# Minibinder substitutions against an Fe2OG dioxygenase domain-containing protein

The target is an Fe2OG dioxygenase domain-containing protein from Brassicaceae.

Target sequence: MRMMKHQGVEETEEELGMEVHTDRNMLTILCQNDVKDGLEVRARDNKRWIKANPSQDSSFIVLGGATLHVLLNCRVATGVHRVMRTGTKTRFSAGLFSVPKKDHLIYAPDEIVDAEHPRLFKPFDFEAYFQFTTEGPGRRDLAALRTYCGL

Starting minibinder: LFKKLSKEMEKEFKMSTDSSSGKESEAILKVKLESENYLNLEIIIDGKVLDFEAERVISFSIVDIN

Predicted starting complex, target first:
């Protein structure tokens, strides 16, 4: 039995779909070629999917991760997204991920905490959270971060 | 794609906030490159300025349909 990694290989479109998830990092900035339909972002009303069809030349897709959500004291929602298999064209994408520096605890700064916005997450370690969702029972969603933090 | 992510990312973005009152407000996100491996996220929310330095990681994905 052979284990396969799925990292955007040039095989079949069935191997390249991605399940619904939230990125674990701070901010993800994506660009892709002119292949339409693939990346879908959950609408703010949590009832529909929005197809993200930027042009290759001038548009970026910006998604907030779970870490950014915590850093902003839950004031900004995470970007829930999925990747659907598309028609017959090859889709290329590139992503920039902003990742917390090593050994920095993640918590909302005092500036954004007050009586109306109490700090919601206790400080946590990003690398440990990342391992919890990668090698442990955690999933790539905000609920997994809450579980990791005992909420 | 790669060159855009490496050199052209000093941009300003707007984000909607989830106010407890249900009233819409905006946060402004500015991405500033610090070096080849680091960037700064400047976030302006409710008139407050927050700065976060982060590592920059670039990844690629290819979807082939055959």
């Amino acid at each position: 039995m052979r284990m396969m990694k799925h990292q955007g290989v040039e095989e079949t479109e069935e191997e390249l779909g991605m399940e619904v998830h939230t990125d674990r990092n701070m901010l993800t900035i994506l660009c892709q070629n002119d292949v339409k339909d693939g990346l879908e972002v959950r609408a703010r009303d949590n009832k529909r999917w929005i197809k993200a069809n930027p042009s290759q030349d001038s548009s970026f897709i910006v998604l907030g991760g779970a870490t950014l959500h915590v850093l902003l004291n839950c004031r900004v929602a995470t970007g829930v997204h999925r990747v659907m298999r598309t028609g017959t064209k090859t889709r290329f994408s590139a992503g920039l991920f902003s990742v917390p520096k090593k050994d920095h605890l993640i918590y909302a700064p005092d500036e954004i905490v007050d009586a109306e916005h109490p700090r919601l997450f206790k400080p946590f370690d990003f690398e440990a959270y990342f391992q919890f969702t990668t090698e442990g029972p955690g999933r790539r969603d905000l609920a997994a971060l809450r579980t990791y933090c005992g909420l | 794609l790669f060159k855009k992510l490496s050199k052209e990312m000093e941009k300003e973005f707007k984000m909607s906030t989830d106010s407890s009152s249900g009233k819409e407000s905006e946060a402004i996100l500015k991405v500033k490159l610090e070096s080849e491996n680091y960037l700064n996220l400047e976030i302006i929310i409710d008139g407050k300025v927050l700065d976060f330095e982060a590592e920059r990681v670039i990844s690629f994905s290819i979807v082939d349909i055959n």

All structures and outcomes here are computational predictions, and none has been tested by experiment.

## Step 1: L1S/F52Y

L1S/F52Y scores above the starting design and becomes the current lead. Binder L1, in the N-terminal loop, lies against target C31, Q32 and F92 through A94, whereas serine has no lasting contact. The pose shifts, and binder F2 takes over C31 and A94, which may compensate. In the binder's fourth strand, Y52 keeps the phenylalanine's contacts with target M26 and L71 but loses P109. Neither substitution can be credited separately.

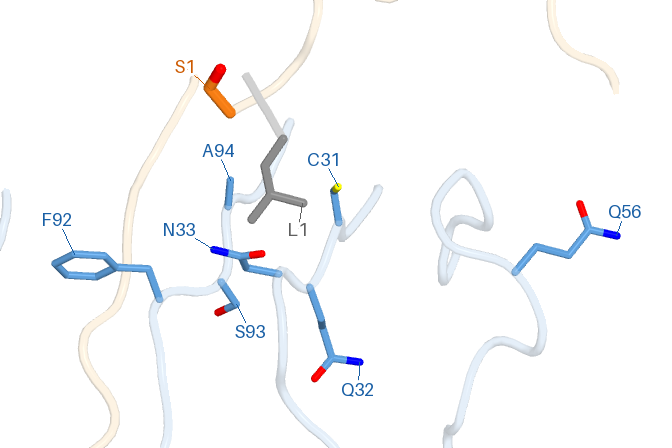
L1S near target C31, Q32, F92 and A94, with the old side chain gray, the new one orange and target residues blue. Each close-up shows one of several predicted models, with close polar atoms joined by dashes; the discussion ignores those that don't recur across predictions.

## Step 2: D18I/A54Q

With D18I/A54Q, the design scores far below the current lead and is set aside. Before the change, D18 in the binder's first strand makes a backbone hydrogen bond to target R75, and A54 in the fourth rests against target M26 and S98. The variant has no reliable pose, so new contacts cannot be read. Glutamine may be awkward in a space suited to alanine, but the pair does not isolate that effect.

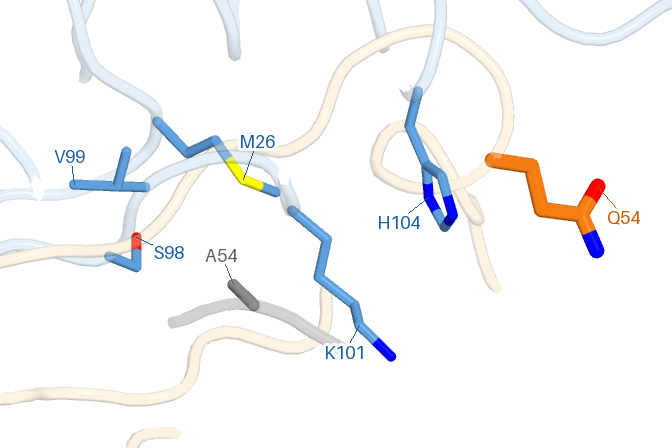
A54Q laid onto the earlier design's pose, near target M26, S98 and V99.

## Step 3: S6V/L29I

S6V/L29I scores above the current lead and is carried forward. Binder position 6, in the helix, makes no consistent target contact as either residue, and position 29, in the second strand, meets target L27 as both. Elsewhere, binder L5 gains target A94, G95 and L96. Isoleucine suits strands and the helix may sit better, but the substituted residues' own contacts do not explain the gain.

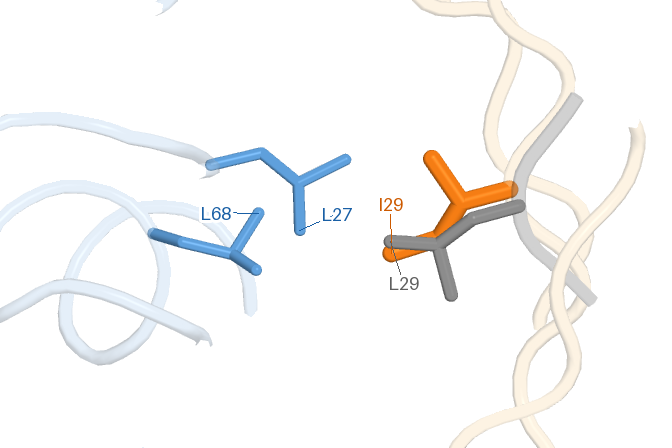
L29I beside target L27 and L68.

## Step 4: Y52E/E55M

The Y52E/E55M variant scores far below the current lead and is dropped. No dependable pose emerges. In the lead, binder Y52 covers target M26 and L71, while E55, further along the fourth strand, hydrogen-bonds through its backbone to target V99 and leans on K101. The pair puts a carboxylate against a hydrophobic patch and removes one from beside a lysine; either change could be costly.

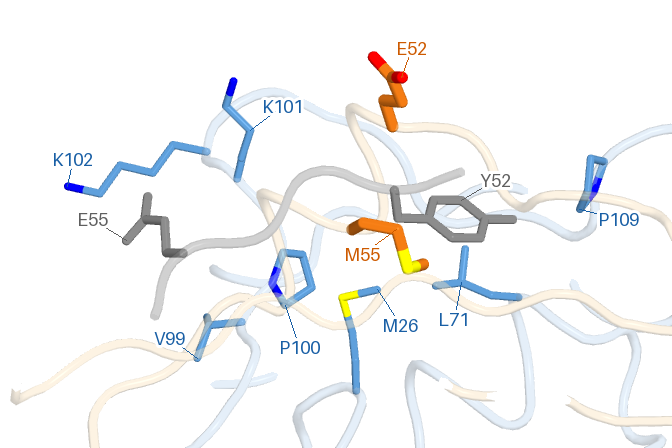
Y52E/E55M laid onto the earlier design's pose, near target M26, L71, V99 and K101.

## Step 5: V57K

V57K scores level with the current lead and is not kept. Both residues at this position in the binder's fourth strand form a backbone hydrogen bond to target F97 and contact V99. The bond needs no particular side chain, and lysine's aliphatic stem can probably stand in for valine.

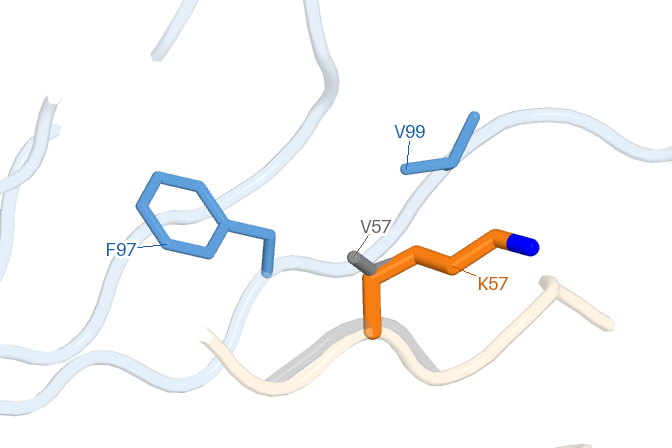
V57K beside target F97 and V99.

## Step 6: S16P

S16P also scores about the same as the current lead, which stays in place. Binder S16, in the first strand, only grazes target R44, R75 and V76, while proline settles against R44. Proline often disrupts strands because it lacks a backbone NH, so either this site tolerates it or the added contact offsets the cost.

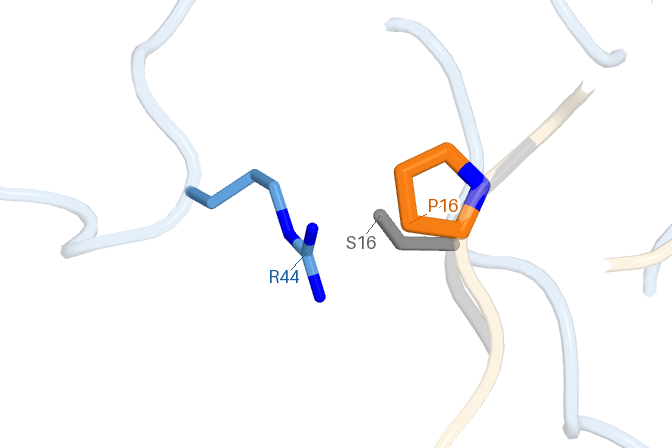
S16P beside target R44.

## Step 7: E24F/V31A

E24F/V31A scores far below the current lead and is discarded. Both sites are in the binder's second strand. E24 forms a salt bridge with target R44, which phenylalanine merely brushes. V31 lightly touches target L27 and I29, and alanine loses even that. The missing charge pair is a plausible cause, although trimming the valine could also loosen the binder's fold.

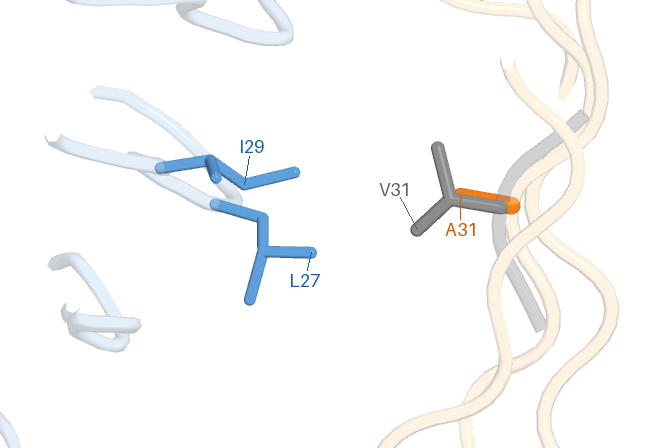
V31A beside target L27 and I29.

## Step 8: D18I/N37K/I65L

Together, D18I/N37K/I65L score above the current lead and replace it. Binder I18 keeps the backbone hydrogen bond to target R75 and adds packing against R75 and A77. Loop position 37 stays clear of the target.

In the binder's C-terminal loop, I65 only rests against target R85 and G87 through K89. L65 lies against target R85, T86 and R91 and forms backbone hydrogen bonds with T86, G87 and K89. Leucine, which does not branch at the beta carbon, may let the backbone fit this loop more closely, though its share of the gain is unknown. D18I is evidently tolerable here, which points to A54Q, or the combination, as the trouble in step 2.

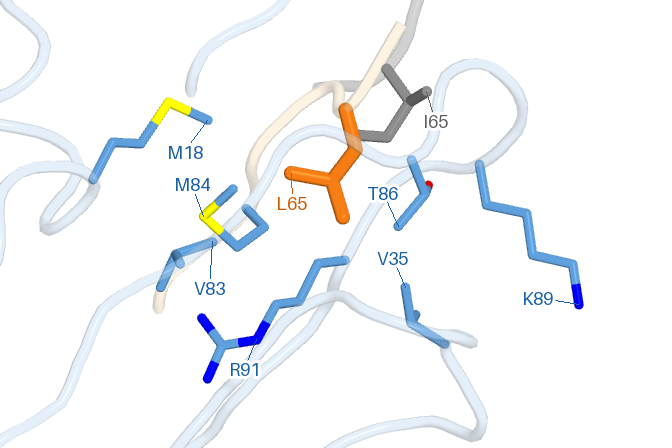
I65L near target V83, T86, K89 and R91.

## Step 9: T17A

On its own, T17A scores above the current lead and is adopted. In the binder's first strand, T17 has only glancing contact with target R44 and R75, and alanine is similarly marginal against R75 and V76. Elsewhere, binder S20 gains a backbone hydrogen bond to target H117 and binder L50 picks up target E111, while binder M9 loses its hydrophobic contacts. The effect seems indirect, perhaps a resettling of the strand around a smaller side chain.

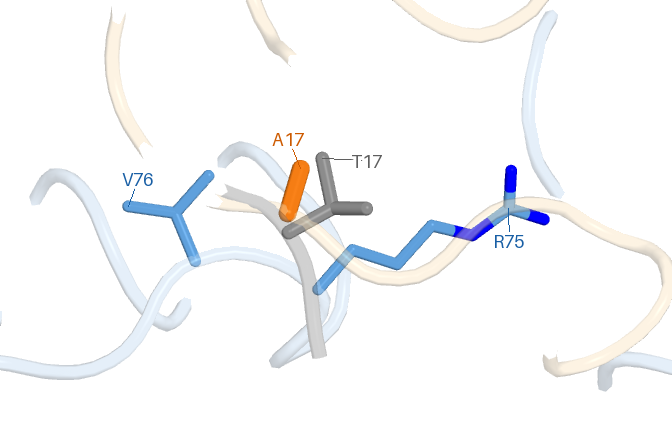
T17A beside target R75 and V76.

## Step 10: L50A/L65Y

L50A/L65Y scores far below the current lead and is not retained. Binder L50, in the fourth strand, spans target P109, E111 and I112; alanine scarcely reaches P109. Binder Y65 still lies along the target loop from R85 to K89, but leucine's backbone hydrogen bonds are gone, as is the one from binder N66 to target R85. Lost packing and lost bonds may both contribute.

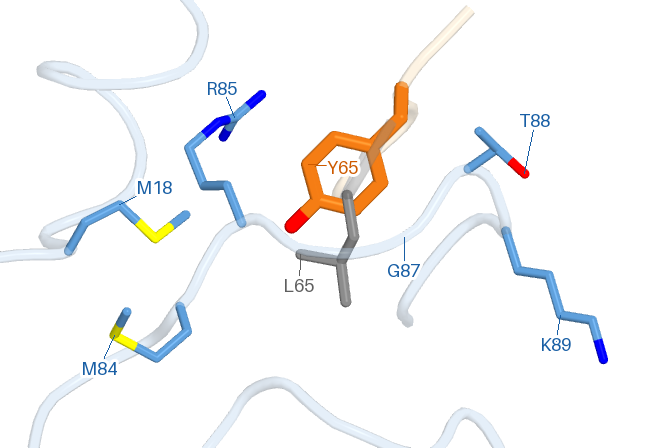
L65Y near target R85, G87, T88 and K89, with the old binder laid onto the new pose.

## Step 11: A54Q/V63F/D64S

The triple substitution A54Q/V63F/D64S scores below the current lead and is left behind. All of it falls in the binder's fourth strand. Where A54 touches target S98, glutamine hydrogen-bonds to it and also reaches M26 and V99. F63 preserves the backbone bond to target R91 and adds packing with H6 and R91, while position 64 remains peripheral.

These added contacts do not explain the decline. Binder M15, L50 and V57 lose target L27, I112 and V99, respectively, so the larger side chains may disturb the fit elsewhere.

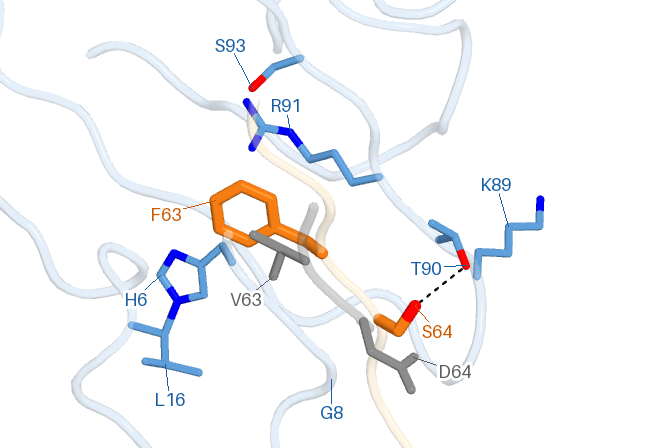
V63F/D64S near target H6, T90 and R91.

## Step 12: Y52R/L65Y

Y52R/L65Y scores far below the current lead, which is unchanged. Binder R52 keeps tyrosine's contacts with target M26 and L71 but brings a charge to that nonpolar surface. Binder Y65 touches target G8 and R85 through T88 and hydrogen-bonds to the T86 backbone, yet again lacks leucine's backbone-to-backbone bonds. L65Y is shared with step 10, making it a suspect, though it is never tested alone.

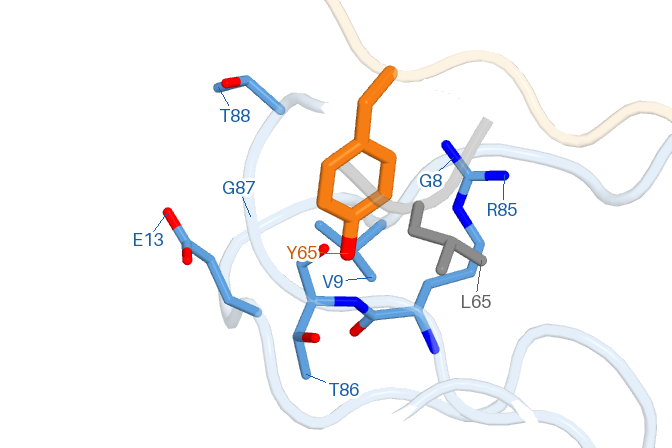
L65Y near target G8, R85, T86 and T88, with the old binder laid onto the new pose.

## Step 13: L5S

L5S scores below the current lead and is not taken up. From the binder's helix, L5 reaches a largely hydrophobic patch made of target I29, C31, F60, A94, G95 and L96. Serine holds none of these contacts. As a lone substitution, it shows that this position matters, most likely because a short polar side chain leaves the patch uncovered.

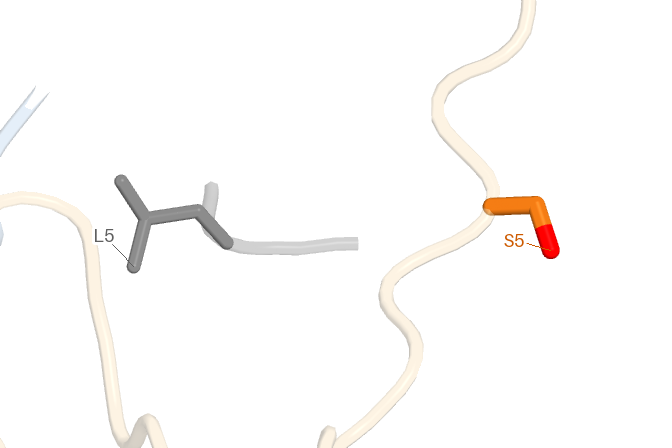
L5S with the old binder laid onto the new pose and no target residue near enough to draw.

## Step 14: F13Y

F13Y scores on a par with the current lead and is not carried forward. Binder F13, in the first strand, contacts target I29, F60 and V62; tyrosine keeps I29 and V62. Binder M9 moves onto target I29, F60 and L96 as binder L5 gives up part of the patch. Neighbouring hydrophobic residues seem able to share this surface.

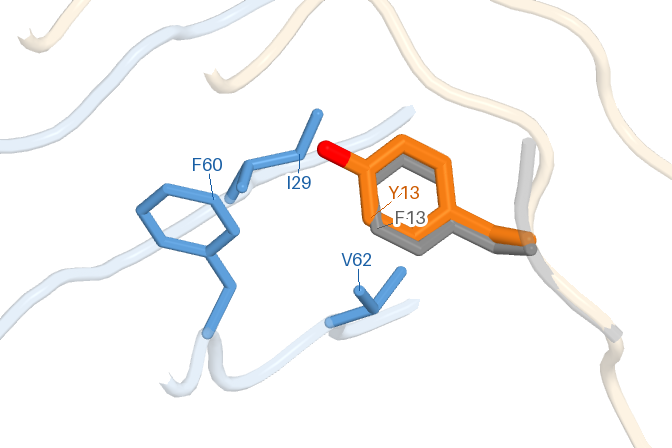
F13Y beside target I29, F60 and V62.

## Step 15: L5Y/S61T

The L5Y/S61T design scores below the current lead and is set aside. Binder Y5 retains target I29, F60 and L96 but misses C31, A94 and G95. In the binder's fourth strand, T61 makes the same backbone hydrogen bond to target S93 as serine. Position 5 is therefore the likelier cause: together with L5S, this suggests that the patch needs leucine's shape as well as some bulk.

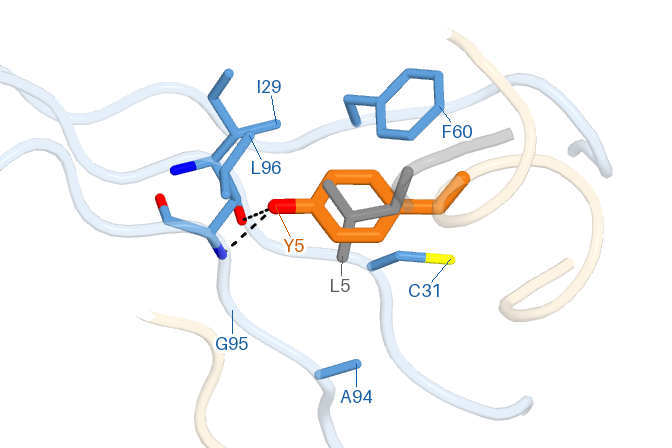
L5Y beside target I29, C31, F60, A94, G95 and L96.

## Step 16: I62G

I62G scores below the current lead and is discarded. Binder I62, late in the fourth strand, sits against target F92, and glycine leaves no side chain to do so. The backbone bond from binder L65 to target K89 also disappears. Glycine probably costs both hydrophobic contact and strand rigidity.

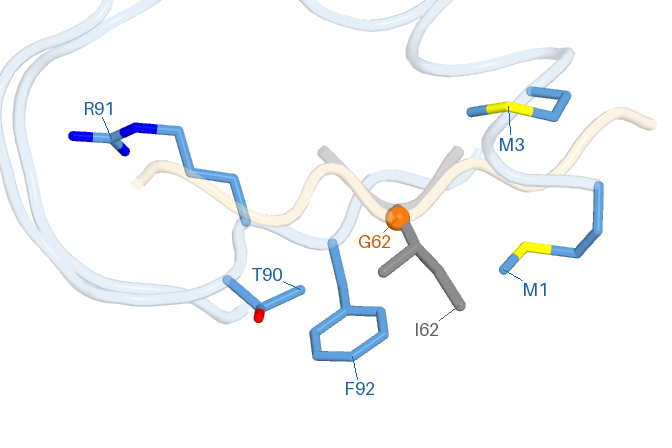
I62G near target T90, R91 and F92.

## Step 17: I18D/L65M/N66L

I18D/L65M/N66L scores below the current lead, which stands. Restoring aspartate at binder position 18 preserves the backbone bond to target R75, and the larger changes are at the C-terminus. Binder M65 contacts only target T88, without leucine's backbone bonds. Binder L66 just skims target K5, giving up asparagine's contact with G87 and backbone bond to R85. A released tail is a reasonable explanation, but the substitutions cannot be separated.

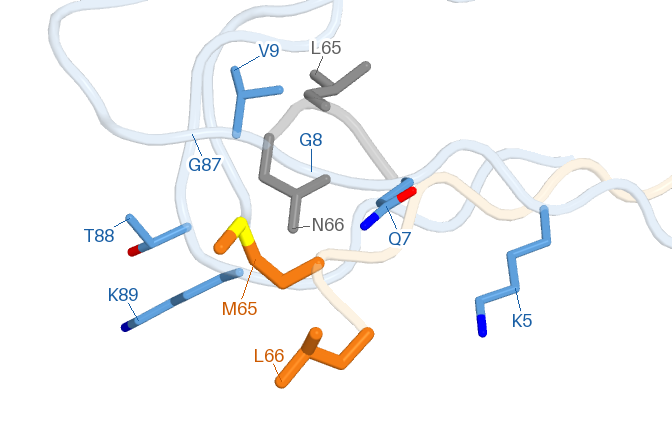
L65M/N66L near target K5, G87, T88 and K89, with the old binder laid onto the new pose.

## The resulting design

The best design is the lead from step 9, carrying L1S/S6V/T17A/D18I/L29I/N37K/F52Y/I65L. It scores far above the start, and its interface is predicted with confidence.

Final sequence: SFKKLVKEMEKEFKMSAISSSGKESEAIIKVKLESEKYLNLEIIIDGKVLDYEAERVISFSIVDLN

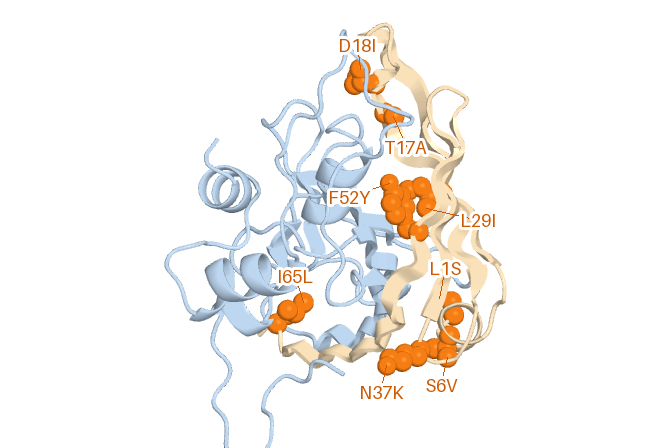
The whole final complex, with the target pale blue, the binder pale orange and side chains that differ from the start as orange spheres.

## What this target wants from a binder

The predictions favor an extended strand pairing, in which binder E55, V57, S59, S61 and V63 make backbone hydrogen bonds to target V99, F97, G95, S93 and R91. Side chains along it can sometimes vary, as V57K shows. At its end, leucine at binder position 65 accompanies further backbone bonds to the target's T86 to K89 loop, which tyrosine and methionine variants lose.

They also favor well-fitted hydrophobic side chains. The evidence is most direct for binder L5 on the patch around target I29, F60 and L96, and for binder I62 on target F92. Binder position 13 accepts phenylalanine or tyrosine. Combined substitutions give less certain support to binder L50 against target P109 and I112, and to an aromatic residue at binder position 52 against target M26 and L71. Alanine is preferred to threonine at binder position 17.

The modelled salt bridges join binder E24, D46 and E53 to target R44, R75 and K101, though only E24 is probed, and not alone. The predictions argue against shrinking the hydrophobic anchors and, more tentatively, against charge at binder position 52, glutamine at 54, tyrosine at 5 or 65, and removing the acid at 24.